# A minibinder against an archaeal Ssb-like OB fold

The target is an Ssb-like OB fold from an archaeal single-stranded DNA binding protein. The site lies mostly on its β-strands and extends into nearby loops, and the binder is a largely helical 91-residue protein.

Target sequence: MNSSELKPRTAIPEIVLEIVSKAEPRKFATDKGSGKVCSCAGKDEAGEVSLSLWNEQCDQFNEGDVVKITDGWCTEYNGQLQVSTGRNGKIEKV

Starting binder: DNNFMALDKPPKLSKQFKKEITNILKDAGASDKVIKRTLRLLAKAAGSAGSEKKFVRAYKKLSKYLEKQLPDAPDAVEDVLRNFILFMAAQ

Co-folded model of the target and the binder:
Amino acid sequence: MNSSELKPRTAIPEIVLEIVSKAEPRKFATDKGSGKVCSCAGKDEAGEVSLSLWNEQCDQFNEGDVVKITDGWCTEYNGQLQVSTGRNGKIEKV
Amino acid sequence: DNNFMALDKPPKLSKQFKKEITNILKDAGASDKVIKRTLRLLAKAAGSAGSEKKFVRAYKKLSKYLEKQLPDAPDAVEDVLRNFILFMAAQ
């Protein structure tokens, strides 16, 4: 599927995106430990979408990388669609 | 206290976010009471984001409440908490 087919609050079987920008991580702490999220802009042939990287993913992927997300999750905040790996999803360089 | 989310000010829960959480909880079989209380606990945690100690405490109350109310739906609890973090990170 491509970025123009994304719908909020839906699972994403597979999508391929190029990372075109990556923001500084936003760090958080909970009673179970600390974590971080990096907000990115991703694009494909159909357009641009936000991509969020969790924890060690923030360190593994950079601007210019082309990534494949399997079992992703799409949500929408402030009118912008956002893609991330789902609970059991994977992200890898292609 | 540190603003560990690097937010300018603690956000209020958006209508879109509240709808998303409500749908997750309804699909998991949560009652209207559980949904309403969860949204209040989420709002408290979001409002505490300017202080790590307050946020950790509020997050713990939220997570423990959900685990108690949805013992047979741990995936839904995880989805609520993951989507809350994504919402906060997008602010």

At the start, binder helix 4 lies across the target's aromatic residues F28, W54, W73 and Y77 and forms salt bridges with its R87. Helix 1 reaches target R9, helix 3 covers target A29 to K32, and the N-terminal loop rests on target K27 and F28. All structures and binding effects described here are computed, and none has been measured.

## Helices 4 and 1 on the target's strands

Round 1 makes the change L86V in binder helix 4, and it underperforms the start in silico. Leucine and valine both rest on target W54. Elsewhere, the N-terminal loop gains contacts, while binder E20 loses hydrogen bonds to target T75 and Y77, and binder R82 to the target's G86 backbone. The shorter, β-branched valine may seat the helix less well. Leucine stays.

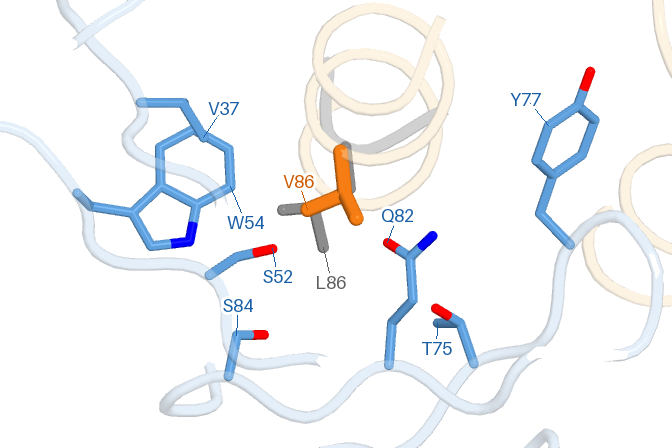
L86V, with the old side chain in gray, the new one in orange, and target residues including W54, Y77 and Q82 in blue. Each close-up shows one of several predicted models, with close polar atoms joined by dashes; a bond that most other predictions lack is treated as absent in the text.

Next door, F87M leaves predicted binding about the same in round 2. Methionine lies against target Y77 as phenylalanine does, although binder E20 loses its hydrogen bond to that tyrosine. A flexible hydrophobic chain seems able to stand in for the ring. The starting design remains the running best.

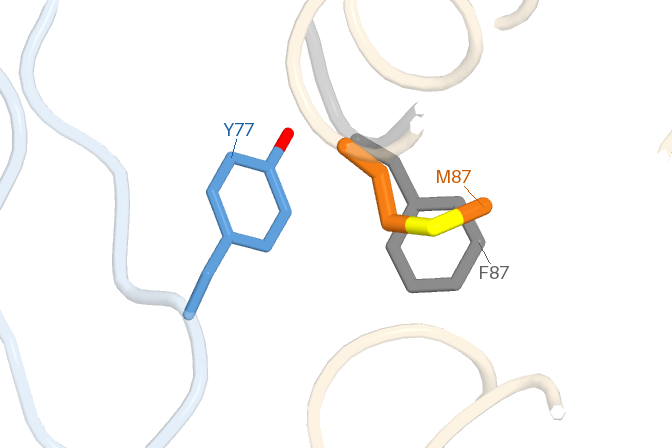
F87M beside target Y77.

Round 3 puts N23D into helix 1, for a predicted gain. Both asparagine and aspartate only graze target R9, so the contacts do not explain the result. A negative charge near an arginine could help through longer-range attraction. N23D is carried forward.

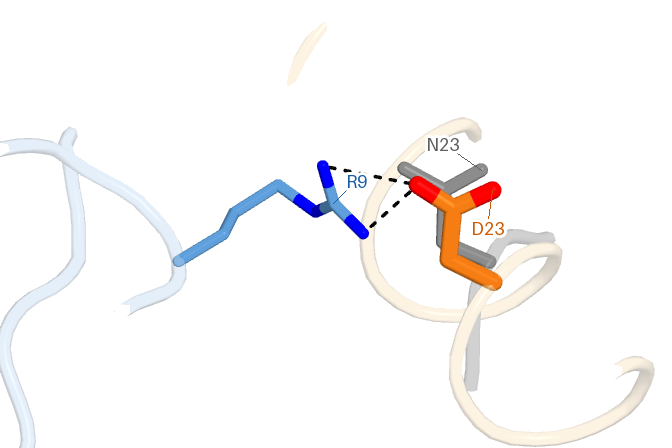
N23D beside target R9.

## The chain termini and the middle of helix 4

With D1Q in round 4, the modelled interface holds level. Binder D1 forms a salt bridge with target K27 but also sits near the acidic target E24, whereas glutamine makes no lasting contact. Giving up an attraction and a repulsion together may roughly cancel out. The change is not kept.

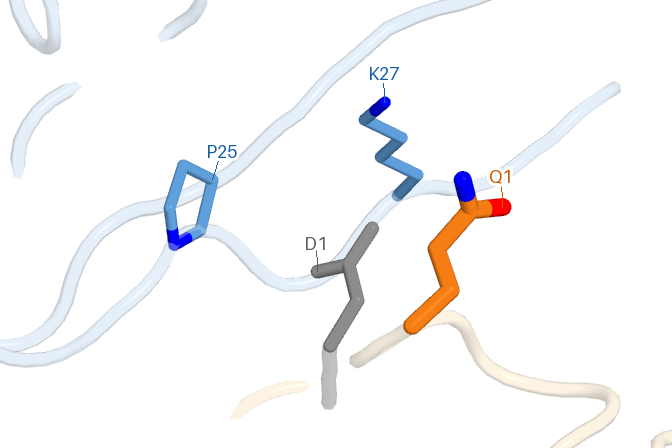
D1Q with target P25 and K27.

Round 5, R82F in helix 4, brings a large predicted loss. The arginine lies against target W54 and R87 and donates hydrogen bonds to the target backbone at T85 and G86. Phenylalanine touches target W73, G86 and R87, but leaves W54 and has no side-chain donor. Bulk alone apparently cannot replace that combination of packing and polar anchoring.

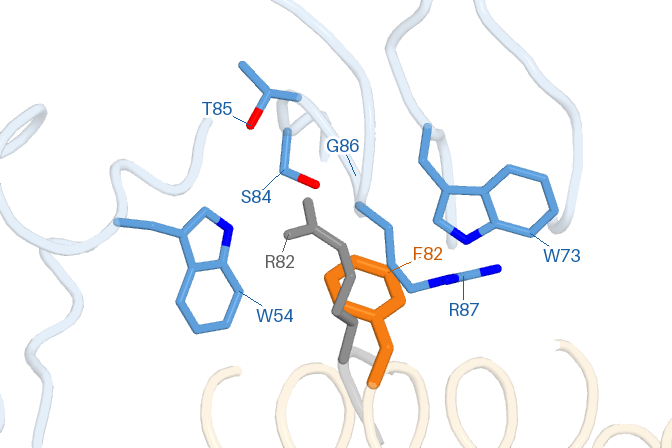
R82F among target W54, W73, T85, G86 and R87.

At the binder's C-terminus, Q91N underperforms in silico in round 6. The backbone of Q91 hydrogen-bonds to target R26, while asparagine hardly reaches that residue. Because the lost bond belongs to the main chain, the shorter side chain probably acts indirectly, perhaps by altering how the terminus sits.

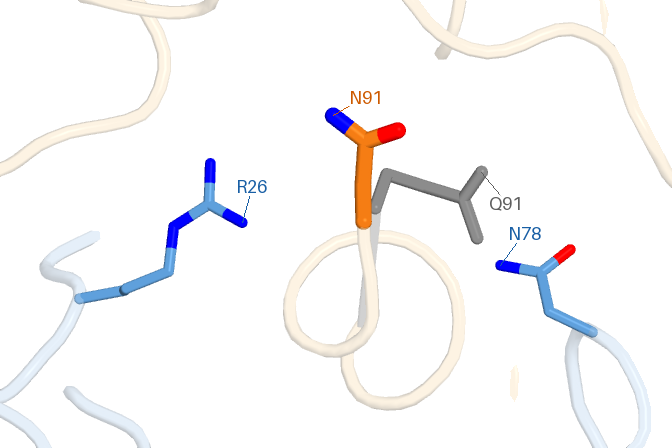
Q91N with target R26 and N78.

Round 7 tries N3S in the N-terminal loop, with no appreciable predicted effect. Either small polar residue leans on target K27, and a new hydrogen bond from binder N2 to the target's E24 backbone brings no evident benefit. The running best still carries only N23D.

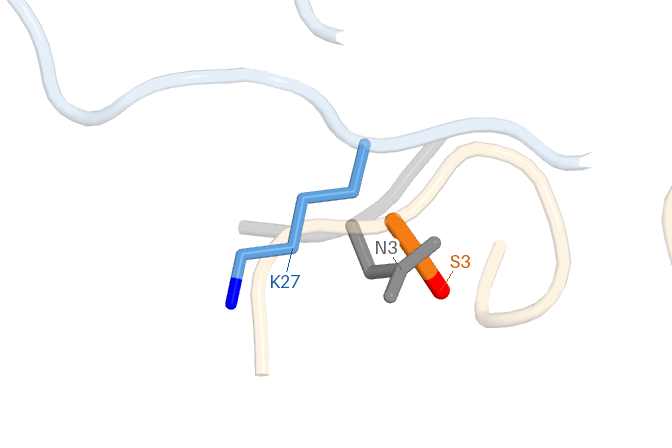
N3S beside target K27.

In round 8 the change is R82E, and the modelled interface deteriorates sharply. Glutamate keeps contact with target W54, but loses the packing on target R87 and the hydrogen bonds to the target's T85 and G86 backbone. An aromatic and an acid both fare badly here, which suggests that what they lack is arginine's ability to donate to backbone carbonyls.

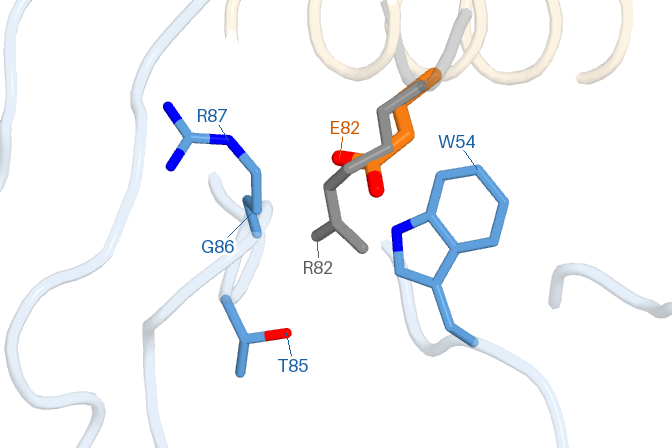
R82E among target W54, T85, G86 and R87.

## Around target W73 and the E76 to G79 turn

Round 9 introduces D79W in helix 4, which outperforms the running best in silico. The aspartate's salt bridge with target R87 gives way to tryptophan packing on target W73. Other contacts shift too: binder E20 leaves target R9 and W73, binder F17 leaves target Y77, and binder N2 engages target R26. Covering an aromatic surface is plausibly worth more than the ion pair. D79W joins N23D.

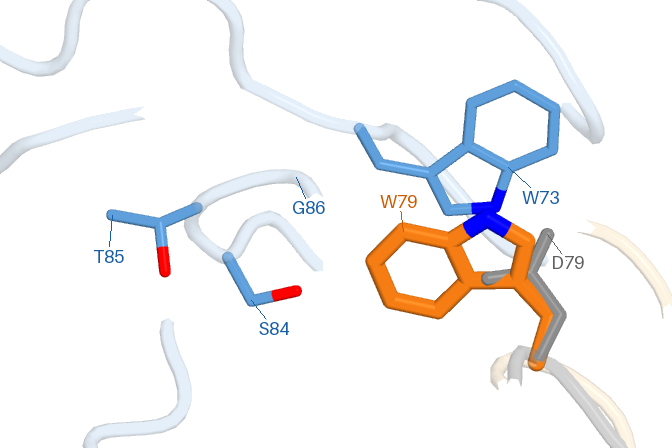
D79W, with the old binder laid onto the new pose, near target W73, S84, T85 and G86.

The modelled interface improves with E20D, in helix 1, in round 10. In the running best, the glutamate lies against target E76 and Y77 and hydrogen-bonds to the target backbone at N78 and G79. Aspartate keeps the Y77 and N78 contacts and, though still near E76, no longer presses on it. The shorter acid may ease that repulsion. Binder D75 and E78 also settle onto target W73, and the binder's P74 backbone bonds to target R87. E20D is kept.

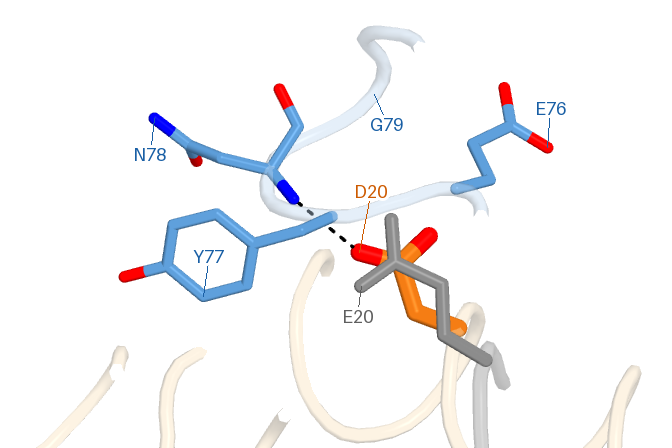
E20D with target E76, Y77, N78 and G79.

Round 11 restores the original residue with W79D, at a large predicted loss. By now the tryptophan touches target R9, W73 and T75. Aspartate regains the salt bridge with target R87 but abandons that whole patch, and binder N2 loses hydrogen bonds to target P25 and R26. The reversal supports the idea that broad packing matters more than charge pairing at this position.

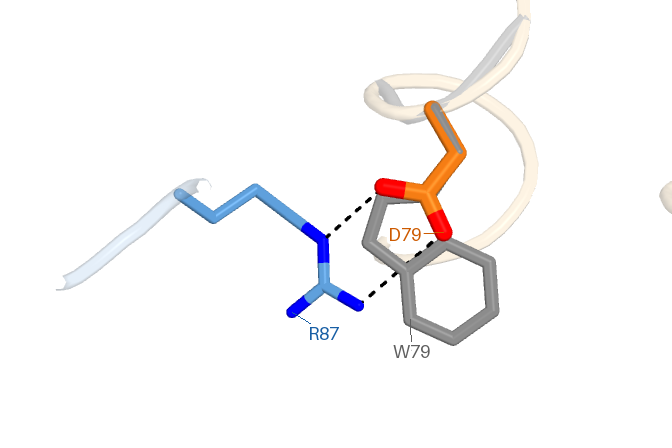
W79D, with the old binder laid onto the new pose, beside target R87.

## The charged rim at target D31, K32 and R87

S63D, in helix 3, underperforms in silico in round 12. Serine only brushes target D31. Aspartate forms a salt bridge with target K32, but places its charge close to D31 in doing so. That repulsion may outweigh the new pair, although the loss of more distant contacts, including binder D20 on target Y77, could also contribute.

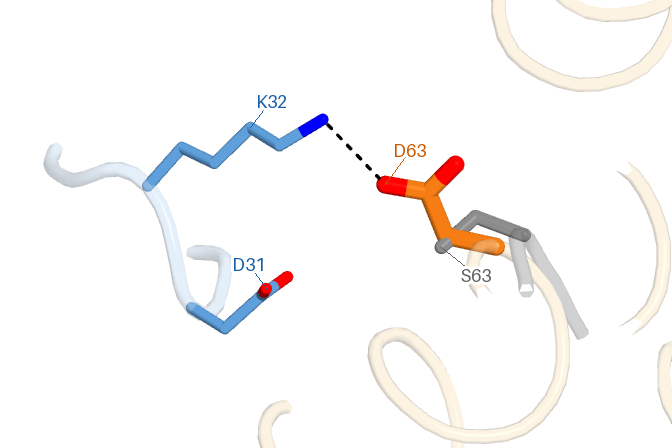
S63D with target D31 and K32.

Round 13 places D75Y near the beginning of helix 4 and gives a predicted loss. The aspartate touches target W73 and pairs with target R87. Tyrosine spreads over target W73, G86 and R87 without the salt bridge, while binder E78 comes off W73 and binder W79 comes off target R9. The ring seems to cost a useful charge and may crowd its neighbours.

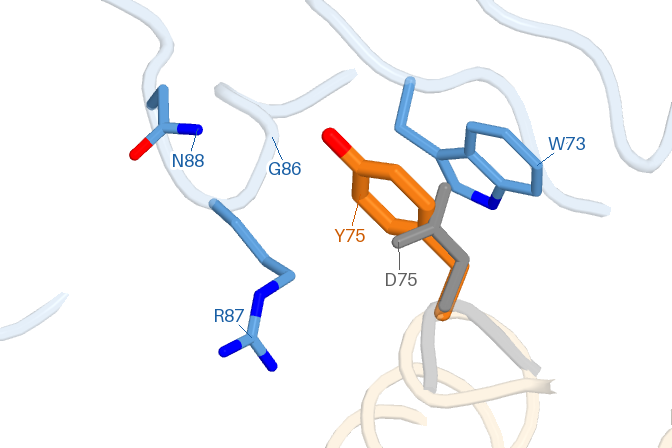
D75Y among target W73, G86, R87 and N88.

## The strand carrying target R26 and K27

With A89Q in helix 4, the modelled interface deteriorates badly in round 14. Alanine sits against target R26 and hydrogen-bonds to it through the backbone. Glutamine keeps those interactions, reaches target V37 and bonds to target S39. However, binder N2 loses its backbone bond to R26, and binder N83 lifts off target Y77. The local contacts do not explain the outcome, but fitting in a larger polar group may disturb the surrounding interface.

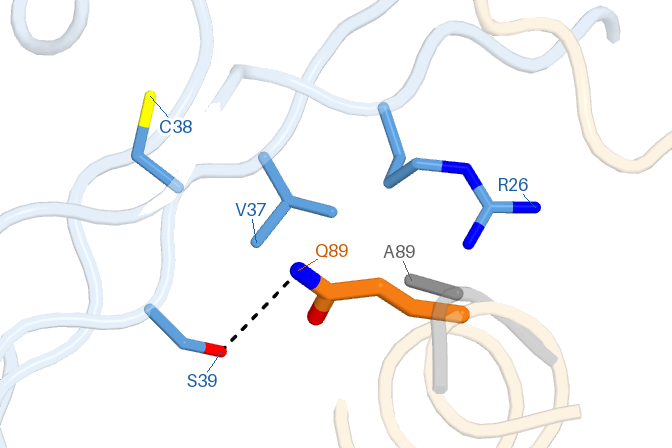
A89Q among target R26, V37, C38 and S39.

Round 15, Q91D, underperforms by a wide margin in silico. In this running best the glutamine scarcely meets target R26, and aspartate makes a salt bridge with it. Yet binder D75 loses target W73, binder W79 loses target T75, and the binder's P74 backbone loses its bond to target R87. As with Q91N, a shorter terminal residue may reposition the end of helix 4, though the cause is uncertain.

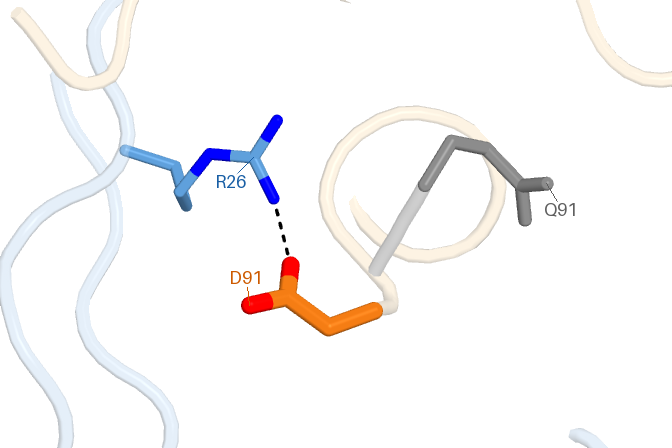
Q91D beside target R26.

A large predicted loss follows L7F, in the N-terminal loop, in round 16. Neither residue does more than skim target R26, so direct contact offers no explanation. Further away, binder D20 comes off target Y77 and binder E78 off target W73, while binder D23 pairs with target R9. The larger ring may alter the binder's own packing and, through it, the pose.

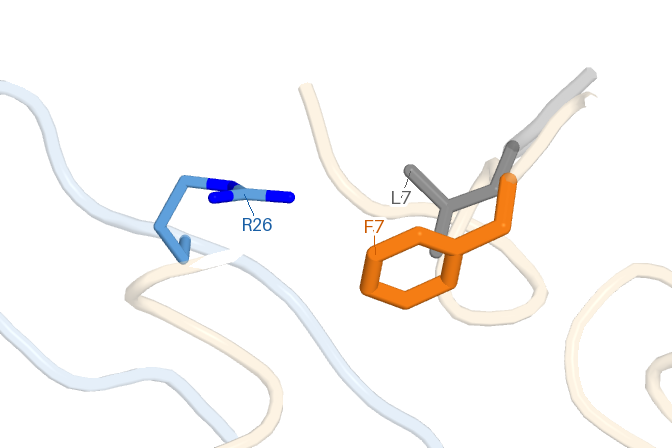
L7F beside target R26.

Round 17 makes D1E, and the modelled interface deteriorates. Aspartate has only a glancing contact with target K27 at this stage, and glutamate finds no stable partner. The neighbouring binder N2 loses its hydrogen bond to the target's P25 backbone. Since the similarly sized glutamine is tolerated in round 4, the cost may reflect how the loop now sits, rather than length alone.

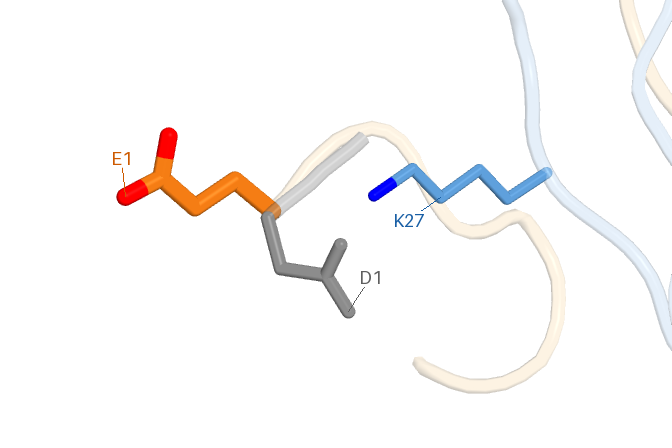
D1E with target K27.

## The interface as a whole

The best design carries E20D/N23D/D79W. It far outperforms the start in silico, and its interface is predicted with confidence.

Final binder: DNNFMALDKPPKLSKQFKKDITDILKDAGASDKVIKRTLRLLAKAAGSAGSEKKFVRAYKKLSKYLEKQLPDAPDAVEWVLRNFILFMAAQ

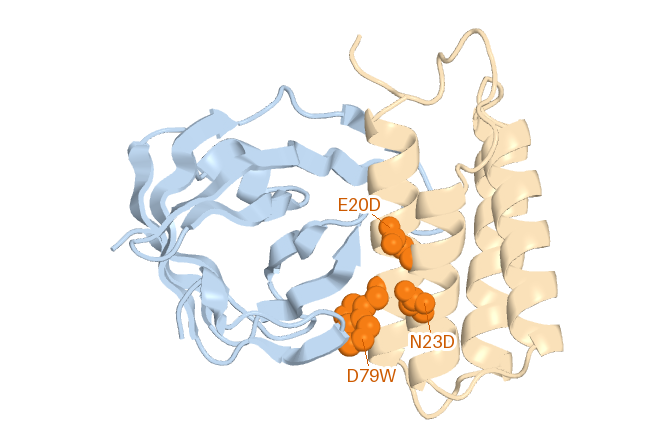
The final complex, with the target in pale blue, the binder in pale orange, and the E20D/N23D/D79W side chains as orange spheres.

The predictions favor a helix that covers the target's aromatic face while hydrogen-bonding to its backbone. The clearest preferences are at binder positions 79 and 82: a tryptophan spanning target R9, W73 and T75, and an arginine that lies on target W54 and W73 and bonds to target S84 and the T85 backbone. Further along the binder, leucine is favored over valine at 86, against target W54 and Y77, and alanine over glutamine at 89. Position 87 accepts phenylalanine or methionine.

Around that core, the models favor aspartate at binder 75, paired with target R87, and at binder 20 and 23, where helix 1 runs between the target's R9 and its E76 to G79 turn. The binder's N-terminal loop follows target P25 to A29 and tolerates serine at position 3.

The predictions argue against an acid at binder 63 beside target D31, an aromatic ring at binder 7 or 75, glutamate at 1, and shortening Q91 to asparagine or aspartate. A new salt bridge is a poor guide on this target: those made by aspartate at binder 63, 79 and 91 all come with lost contacts elsewhere and weaker predicted binding.